# Minibinder design against glutamyl-tRNA amidotransferase

Target, glutamyl-tRNA amidotransferase from Pseudomonadota: MLRSQLNDALKKAVLAKDACSVTTVRLILAALKERDIAARGEGNTDGISDDDIINLLQAMVKQRRESIEMYTKGNRPELADQEAAEIGVIEKFLPVQLSDDEIEEAVRGTVTEIGATCLKDMGRTMAALREKYNGTMDFGKAGGVAKKLLG

Starting minibinder: DLMMMDVKPIIEKQKYVEEFLKQLSESKSKEKRKILIKMILILINQIRPDSFVVKLDLEELAQ

Predicted complex (target, then binder):
């Protein structure tokens, strides 16, 4: 499903002469192909799942947000803007992402729901969060919130 | 021509790398040098992901 959406988006971007979208979607498809080749070596000839593609896209967004922070510190807003434009393209293929406040609320709710009380419960907590919020949550941020609550 | 359009972003990134390397050679501020090196590393990775040797030299300069 996502694989088809990405291929269709590339075709549309080429026809529209949208250079930023063409470049960005090609980067996504190259990363996807690399992951599919690695998966074939492990016996998966069907390619990586949509959940794995979502995780790849989330990593690409996170990397670009880190670049924006660095370019902003270096007083290069034009470079930060280029990274932000790529994020805008990538996010079209992601479900709506939880905000920091929504992540905090979701982690608190999950901790209460599963009865987690201490750091021994971190694994159980993160597994529950991944099951319910895969594709919509930054689990690095969620882990930080959970550690604060359980520690 | 799509091929020529694809080359322009690479050329622009190379110009930024050259500019930042010049600023790096002129700056004595440890903090400014760290920021410059990190920006150079981001750009080099976007131009040539396999430029490992250059990344090592820049990381030594950033300490």
């Amino acid at each position: 499903m996502l694989r088809s959406q990405l291929n269709d988006a590339l075709k549309k971007a080429v026809l529209a002469k949208d250079a930023c979208s063409v470049t960005t979607v090609r980067l996504i498809l190259a990363a996807l192909k690399e992951r599919d080749i690695a998966a074939r070596g492990e016996g998966n000839t069907d390619g990586i799942s949509d959940d794995d593609i979502i995780n790849l896209l989330q990593a690409m967004v996170k990397q670009r947000r880190e670049s924006i922070e660095m370019y902003t510190k270096g007083n290069r807003p034009e470079l930060a803007d280029q990274e932000a434009a790529e994020i805008g393209v990538i996010e079209k293929f992601l479900p709506v992402q939880l905000s920091d406040d929504e992540i905090e609320e979701a982690v608190r709710g999950t901790v209460t729901e599963i009865g987690a009380t201490c750091l021994k419960d971190m694994g159980r907590t993160m597994a529950a969060l991944r099951e319910k919020y895969n594709g919509t949550m930054d689990f690095g941020k969620a882990g930080g919130v959970a550690k604060k609550l359980l520690g | 021509d799509l091929m020529m359009m694809d080359v322009k972003p690479i050329i622009e990134k190379q110009k930024y790398v050259e500019e930042f390397l010049k600023q790096l050679s002129e700056s004595k501020s440890k903090e400014k040098r760290k920021i410059l090196i990190k920006m150079i590393l981001i750009l080099i990775n976007q131009i040539r992901p396999d430029s490992f040797v250059v990344k090592l030299d820049l990381e030594e300069l950033a300490q």

All structures and binding effects described here came from computer prediction, not from laboratory measurement.

## 1. p.Met39Phe

Binder Met39, in helix 2, lay against target Met70, Tyr71 and Gly74. Replacing it with phenylalanine was predicted to weaken binding greatly, so the starting design remained the incumbent. No reliable bound arrangement emerged. A rigid ring may have fitted poorly where flexible methionine could follow the target's surface.

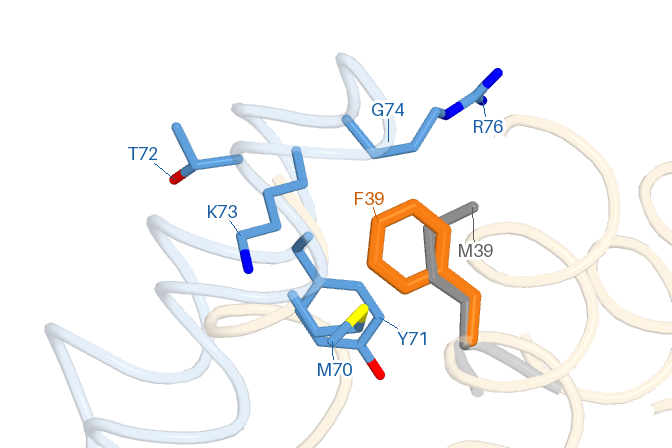
The p.Met39Phe replacement, overlaid on the incumbent's pose near target Met70, Tyr71, Gly74 and Arg76, with the old side chain gray, the new one orange and target residues blue. In every panel, a dashed line is a polar contact in that particular model; the description keeps to bonds found in a majority of the models.

## 2. p.Gln46Glu

Binder Gln46, in helix 2, formed a hydrogen bond with target Glu83. The glutamate candidate was predicted to bind far more weakly and was discarded. It could not be placed on the target with confidence. Glutamine's amide can donate a hydrogen bond to a carboxylate, whereas charged glutamate cannot, which may have mattered in this design.

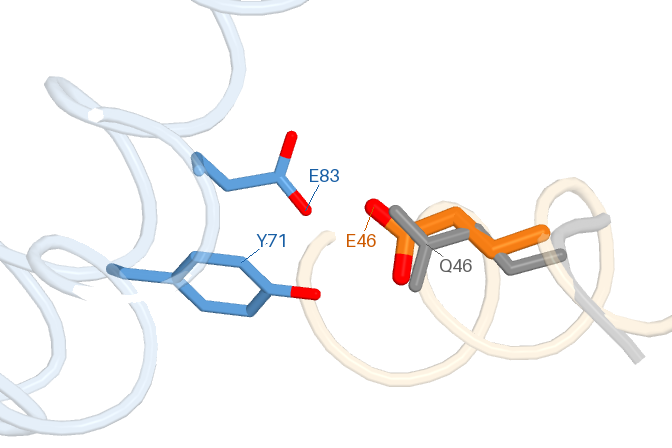
The p.Gln46Glu replacement with target Tyr71 and Glu83.

## 3. p.Lys38Ala

Binder Lys38, also in helix 2, rested on target Met70. Shortening it to alanine was predicted to strengthen binding, and this candidate became the incumbent. Ala38 still met Met70. A methyl group apparently sufficed there, and alanine both favors helices and avoids confining a long, charged side chain.

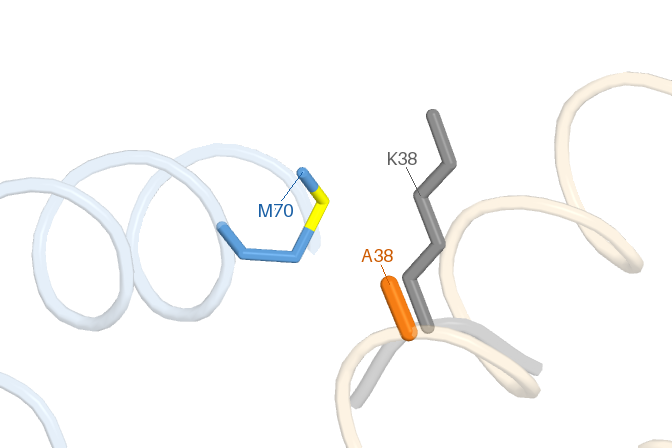
The p.Lys38Ala replacement beside target Met70.

## 4. p.Gln46Glu

In the new incumbent, binder Gln46 still hydrogen-bonded to target Glu83. Glutamate was again predicted to weaken binding sharply and was rejected. This time the model showed Glu46 close to Glu83, suggesting that a favorable pairing had given way to repulsion between negative charges.

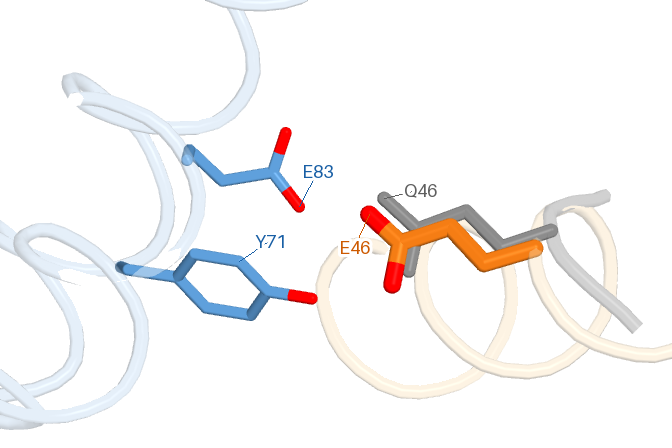
Binder replacement p.Gln46Glu near target Tyr71 and Glu83.

## 5. p.Met4Arg + p.Phe20Tyr + p.Ile35Met + p.Ile42Leu

In binder helix 1, Met4 had no consistent partner, while Phe20 leaned on target Arg76 and Leu79. In helix 2, Ile35 touched target Lys73, and Ile42 sat against Ser67, Met70 and Tyr71.

Together, the replacements were predicted to weaken binding severely, and the incumbent stayed. The model found no dependable pose. Reshaping several nonpolar side chains may have spoiled the fit, but none could be blamed individually.

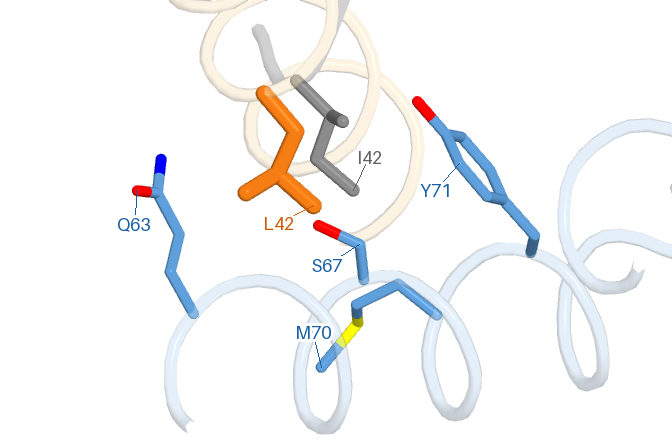
The p.Ile42Leu replacement among target Gln63, Ser67, Met70 and Tyr71.

## 6. p.Glu19Asn + p.Phe20Lys + p.Met39Leu + p.Leu43Ile

Binder Glu19 formed a salt bridge with target Arg76, and its neighbor Phe20 covered Arg76 and Leu79. Binder Met39 contacted target Tyr71, Gly74 and Arg76, while Leu43 only grazed Tyr71.

Predicted binding was far weaker, and the set was dropped. The complex lacked a trustworthy arrangement. Removing an acid and adding a base beside positively charged Arg76 was a plausible cause, though the other replacements could have contributed.

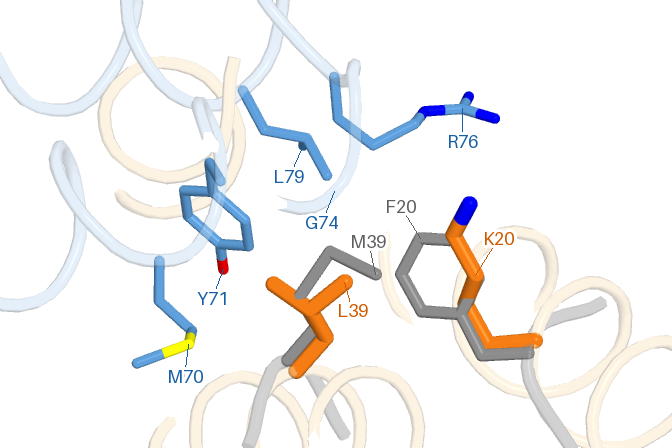
The p.Met39Leu and p.Phe20Lys replacements, overlaid on the incumbent's pose near target Met70, Tyr71, Gly74, Arg76 and Leu79.

## 7. p.Ile44Leu

Binder Ile44, in helix 2, made no lasting contact with the target. Leucine was predicted to leave binding about the same and was not adopted. It made no lasting contact either, as expected of a conservative swap away from the interface.

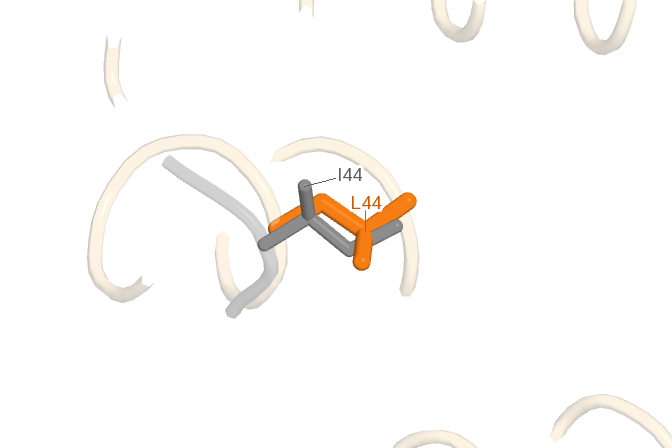
The p.Ile44Leu replacement, with no target residue near enough to draw.

## 8. p.Ala38Glu

Binder Ala38 sat against target Met70. Glutamate here was predicted to weaken binding, so alanine stayed. Glu38 still touched Met70; elsewhere, binder Met5 reached target Ala19, and binder Tyr16 lost its hydrogen bond to target Glu78. Since alanine had outperformed both lysine and glutamate, this nonpolar spot seemed to disfavor long, charged side chains of either sign.

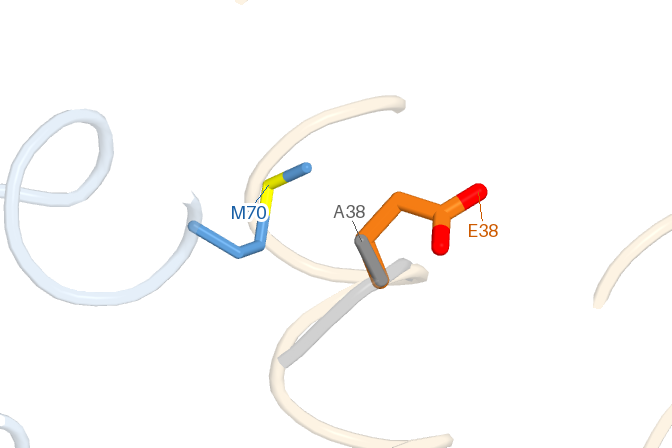
The p.Ala38Glu replacement beside target Met70.

## 9. p.Asp50His

Binder Asp50, farther along helix 2, had no regular partner on the target. With histidine, binding was predicted to strengthen, making this candidate the incumbent.

His50 settled against target Leu27. Binder Phe52 gained contact with target Ala30 and Glu34, and binder Val53 with target Arg26. A largely neutral ring probably suited leucine better than a carboxylate did, letting this stretch engage a second patch of the target. The gain came despite the loss of the hydrogen bond from binder Tyr16 to target Glu78.

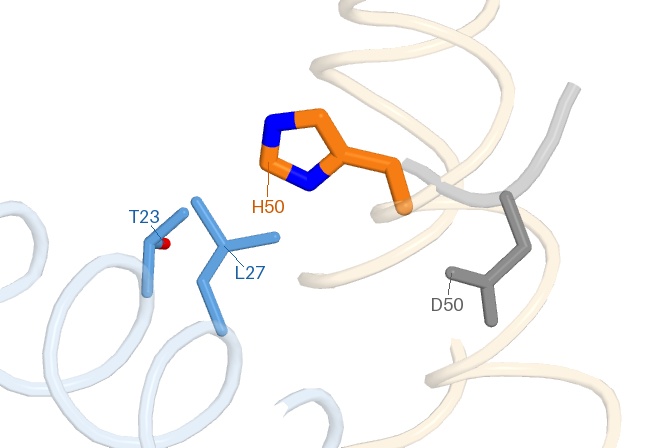
The p.Asp50His replacement near target Thr23 and Leu27, with the old binder overlaid on the new pose.

## 10. p.Gln46Glu

With His50 in place, binder Gln46 retained its hydrogen bond to target Glu83. Glutamate was now predicted to leave binding essentially unchanged, and the incumbent was kept.

Glu46 still lay near the like-charged Glu83, while binder Met39 gained contact with target Arg76 and binder Leu43 with target Tyr71. The broader interface may have made the glutamine's bond dispensable. The predicted cost of this replacement evidently depended on the rest of the binder.

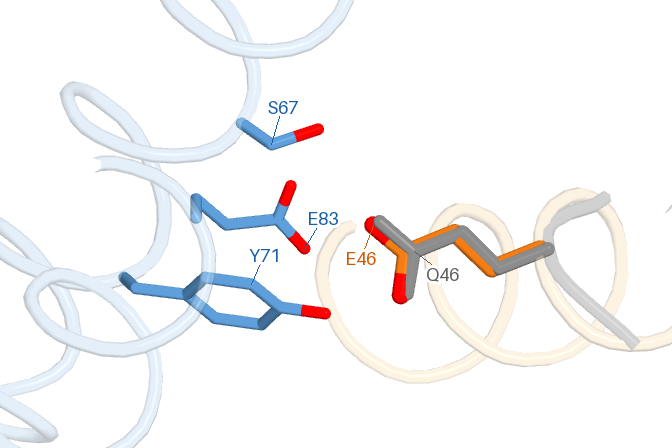
The p.Gln46Glu replacement with target Ser67, Tyr71 and Glu83.

## 11. p.Leu2Pro + p.Gln23Glu + p.Lys28Ser + p.Ala38Gly

Binder Leu2 brushed target Arg26, and binder Ala38 rested on target Met70. Neither Gln23 in helix 1 nor Lys28 in the binder's loop had a stable partner.

The combination had little predicted effect on binding and was not retained. Pro2 still brushed Arg26, Glu23 just reached target Arg76, Ser28 stayed clear, and Gly38 kept only faint contact with Met70. Binder Met39 picked up target Met70 and Arg76, and binder Met5 picked up target Val22. Small gains and losses may have canceled.

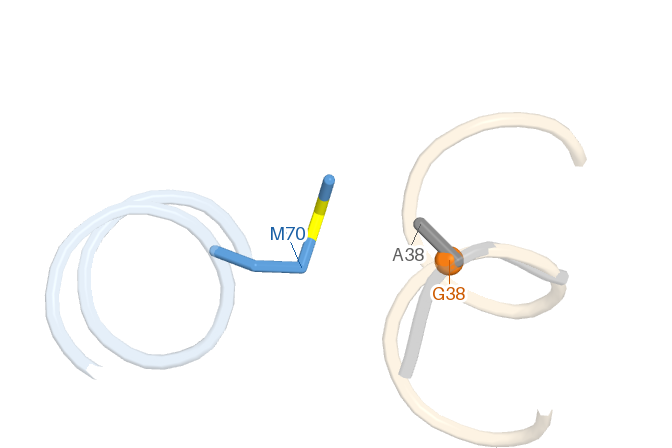
The p.Ala38Gly replacement beside target Met70.

## 12. p.Met5Leu

Binder Met5, early in helix 1, touched target Ala19. Predicted binding was about the same with leucine, so methionine stayed. Leu5 had no persistent contact, but binder Asp6 gained a hydrogen bond to target Thr23. Either that compensated, or the methionine contact had contributed little.

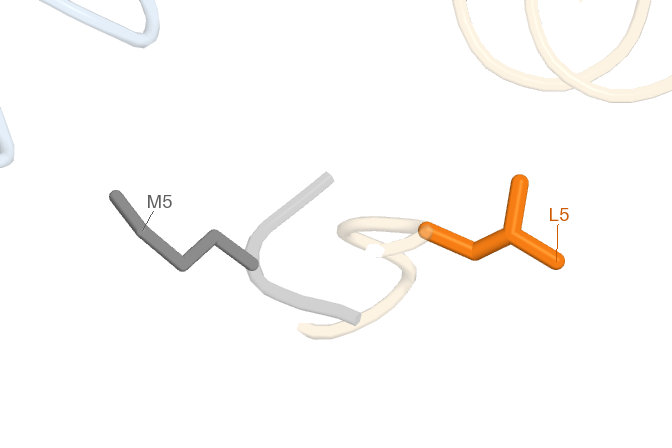
The p.Met5Leu replacement, with the old binder overlaid on the new pose and no target residue near enough to draw.

## 13. p.Phe20Tyr + p.Ile35Asp + p.Ile42Val + p.Phe52Tyr

Binder Phe20 lay on target Arg76 and Leu79, and binder Ile35 on target Lys73. Binder Ile42 met target Ser67, Met70 and Tyr71, while binder Phe52 met target Ala30 and Glu34.

A large weakening of binding was predicted, and the candidate was set aside. Val42 and Tyr52 kept their predecessors' partners. Tyr20 hydrogen-bonded to Arg76 but no longer lay on Leu79, and Asp35 lost Lys73. Hydrogen bonds also appeared from binder Tyr16 and Gln46 to target Glu78 and Ser67, respectively, and binder Leu43 met target Tyr71. These additions apparently could not offset the reduced nonpolar packing, although no single cause was isolated.

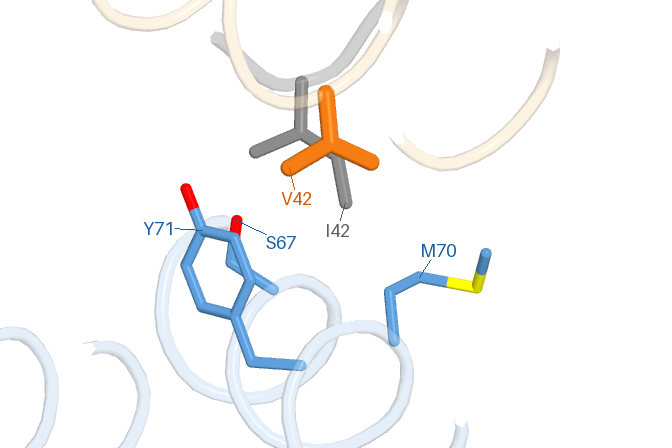
The p.Ile42Val replacement against target Ser67, Met70 and Tyr71.

## 14. p.Ile42His + p.His50Tyr + p.Phe52Met + p.Leu56Glu

Along binder helix 2, Ile42 contacted target Ser67, Met70 and Tyr71, and His50 contacted target Leu27. Binder Phe52 touched target Ala30 and Glu34, and binder Leu56 touched target Ala30 and Lys33.

This set was predicted to weaken binding greatly and was not carried forward. His42 gained target Glu66 and a hydrogen bond to Ser67 but left Tyr71. Tyr50 added target Thr23, Met52 only skimmed Glu34, and Glu56 formed a salt bridge with Lys33 while leaving Ala30. Binder Met5 reached target Arg26, but binder Val53 lost Leu27. Trading nonpolar contacts for polar ones may again have been costly.

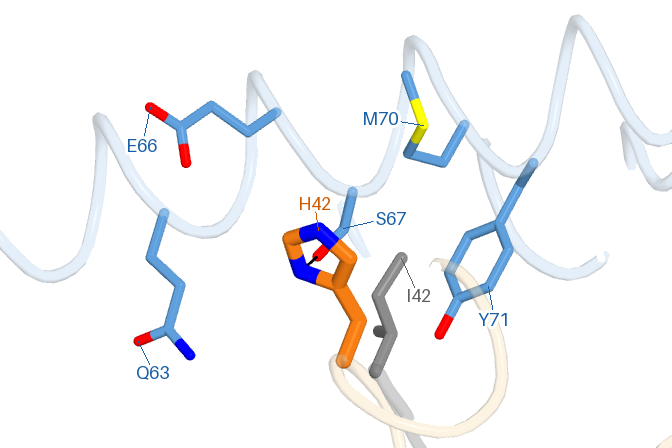
The p.Ile42His replacement among target Gln63, Glu66, Ser67, Met70 and Tyr71.

## 15. p.Glu19Met + p.Gln23Trp + p.Met39Gln + p.Leu43Tyr

Binder Glu19 paired with target Arg76, while binder Gln23 had no consistent contact. Binder Met39 lay on target Tyr71 and Gly74, and binder Leu43 lightly touched Tyr71.

The prediction was for much weaker binding, leaving the incumbent in place. No convincing complex was modelled. Losing the salt bridge, making position 39 polar and adding bulky rings were all possible causes.

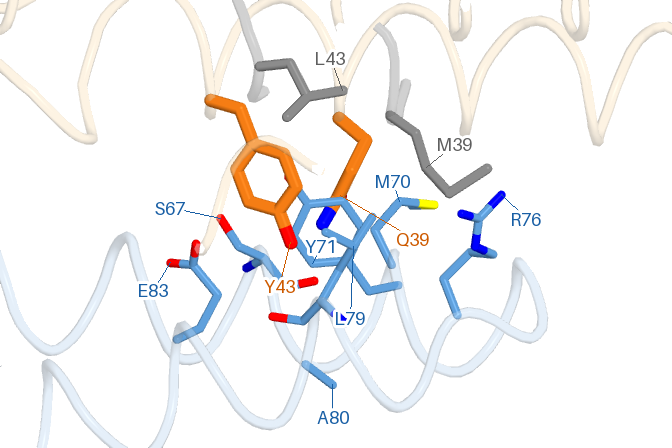
The p.Met39Gln and p.Leu43Tyr replacements, overlaid on the incumbent's pose near target Ser67, Met70, Tyr71, Arg76, Leu79 and Glu83.

## 16. p.Ile44Leu

Binder Ile44 still had no regular target partner. Once more, leucine made no appreciable difference to predicted binding and was not kept. It too stayed off the target, suggesting that either nonpolar side chain served.

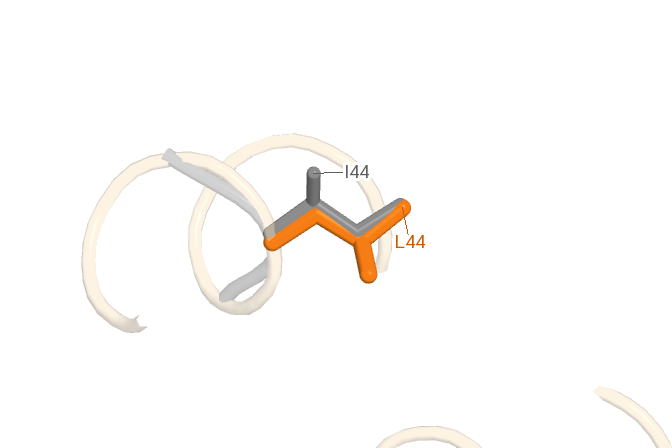
Binder replacement p.Ile44Leu, with no target residue in drawing range.

## 17. p.Lys13Asn

Binder Lys13, in helix 1, made only glancing contact with target Glu83. Asparagine was predicted to leave binding much as before, and the incumbent stood. Asn13 lost that contact, while binder Met5 gained target Val22. Despite their opposite charges, the lysine and Glu83 had probably interacted too loosely to matter.

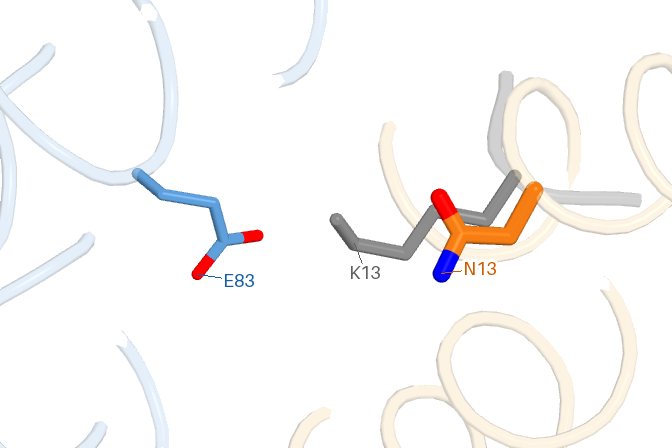
The p.Lys13Asn replacement near target Glu83.

## 18. p.Pro9Ala + p.Gln46Glu + p.Pro49Asp + p.Phe52Asn

Binder Pro9 and Pro49 grazed target Thr23 and Leu27, respectively. Binder Gln46 hydrogen-bonded to target Glu83, and binder Phe52 lay on target Ala30 and Glu34.

These replacements were jointly predicted to strengthen binding, and the candidate became the incumbent. Ala9 had no lasting contact, Asp49 still grazed Leu27, Glu46 sat near the like-charged Glu83, and Asn52 hydrogen-bonded to Glu34. Binder Leu2 gained target Arg26, and binder Met5 gained target Val22 and Thr23.

Removing prolines may have let the helices settle more closely, and the new hydrogen bond may have helped, but these effects were not separated. Glu46, neutral alone in candidate 10, may simply have been tolerated.

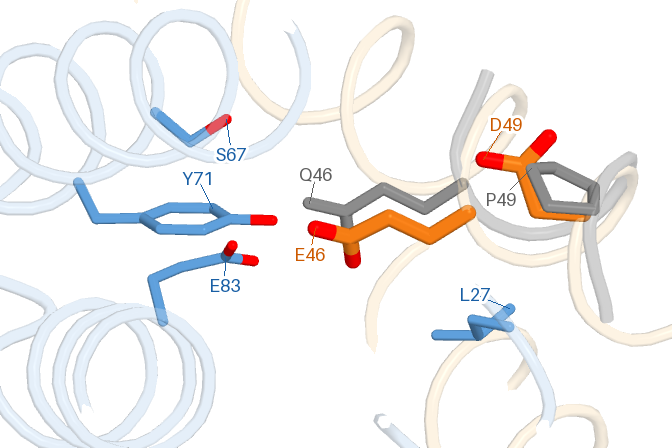
The p.Gln46Glu and p.Pro49Asp replacements with target Leu27, Ser67, Tyr71 and Glu83.

## The resulting design

Candidate 18 was the best overall: DLMMMDVKAIIEKQKYVEEFLKQLSESKSKEKRKILIAMILILINEIRDHSNVVKLDLEELAQ

It carried p.Pro9Ala + p.Lys38Ala + p.Gln46Glu + p.Pro49Asp + p.Asp50His + p.Phe52Asn. It was predicted to bind far more strongly than the starting design, with a confidently modelled interface.

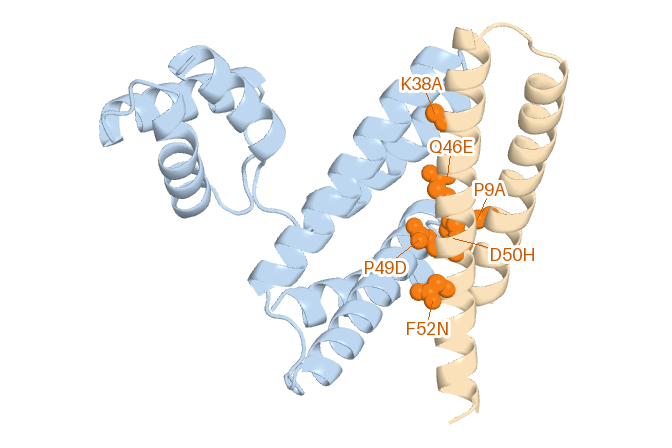
The whole final complex, with the target pale blue, the binder pale orange and side chains that differed from the start as orange spheres.

## What the predictions favored against this target

The predictions favored coverage of two patches. On the first, spanning target Ser67 to Leu79, binder Tyr16, Phe20, Ile35, Met39 and Ile42 supplied aromatic and aliphatic packing, while Glu19 paired with target Arg76. Position 38 did well with a small, uncharged side chain against target Met70.

On the second, spanning target Val14 to Glu34, the predictions favored histidine over aspartate at binder position 50, against target Leu27. The final model surrounded this with nonpolar binder Leu2, Met5, Val53 and Leu56, and Asn52 hydrogen-bonded to target Glu34. Acidic binder residues met the target's bases: Asp6 and Asp57 paired with Arg26, and Glu60 with Lys33. Most of these positions were never tested individually.

The predictions disfavored phenylalanine at binder position 39 and long, charged side chains at 38. Every candidate that altered Glu19, Phe20, Ile35 or Ile42 fared far worse, although always with other replacements present. Glutamate at 46, facing target Glu83, was tolerated only once His50 was in place. Overall, the predictions favored preserving nonpolar packing and extending it to the second patch over exchanging it for polar bonds.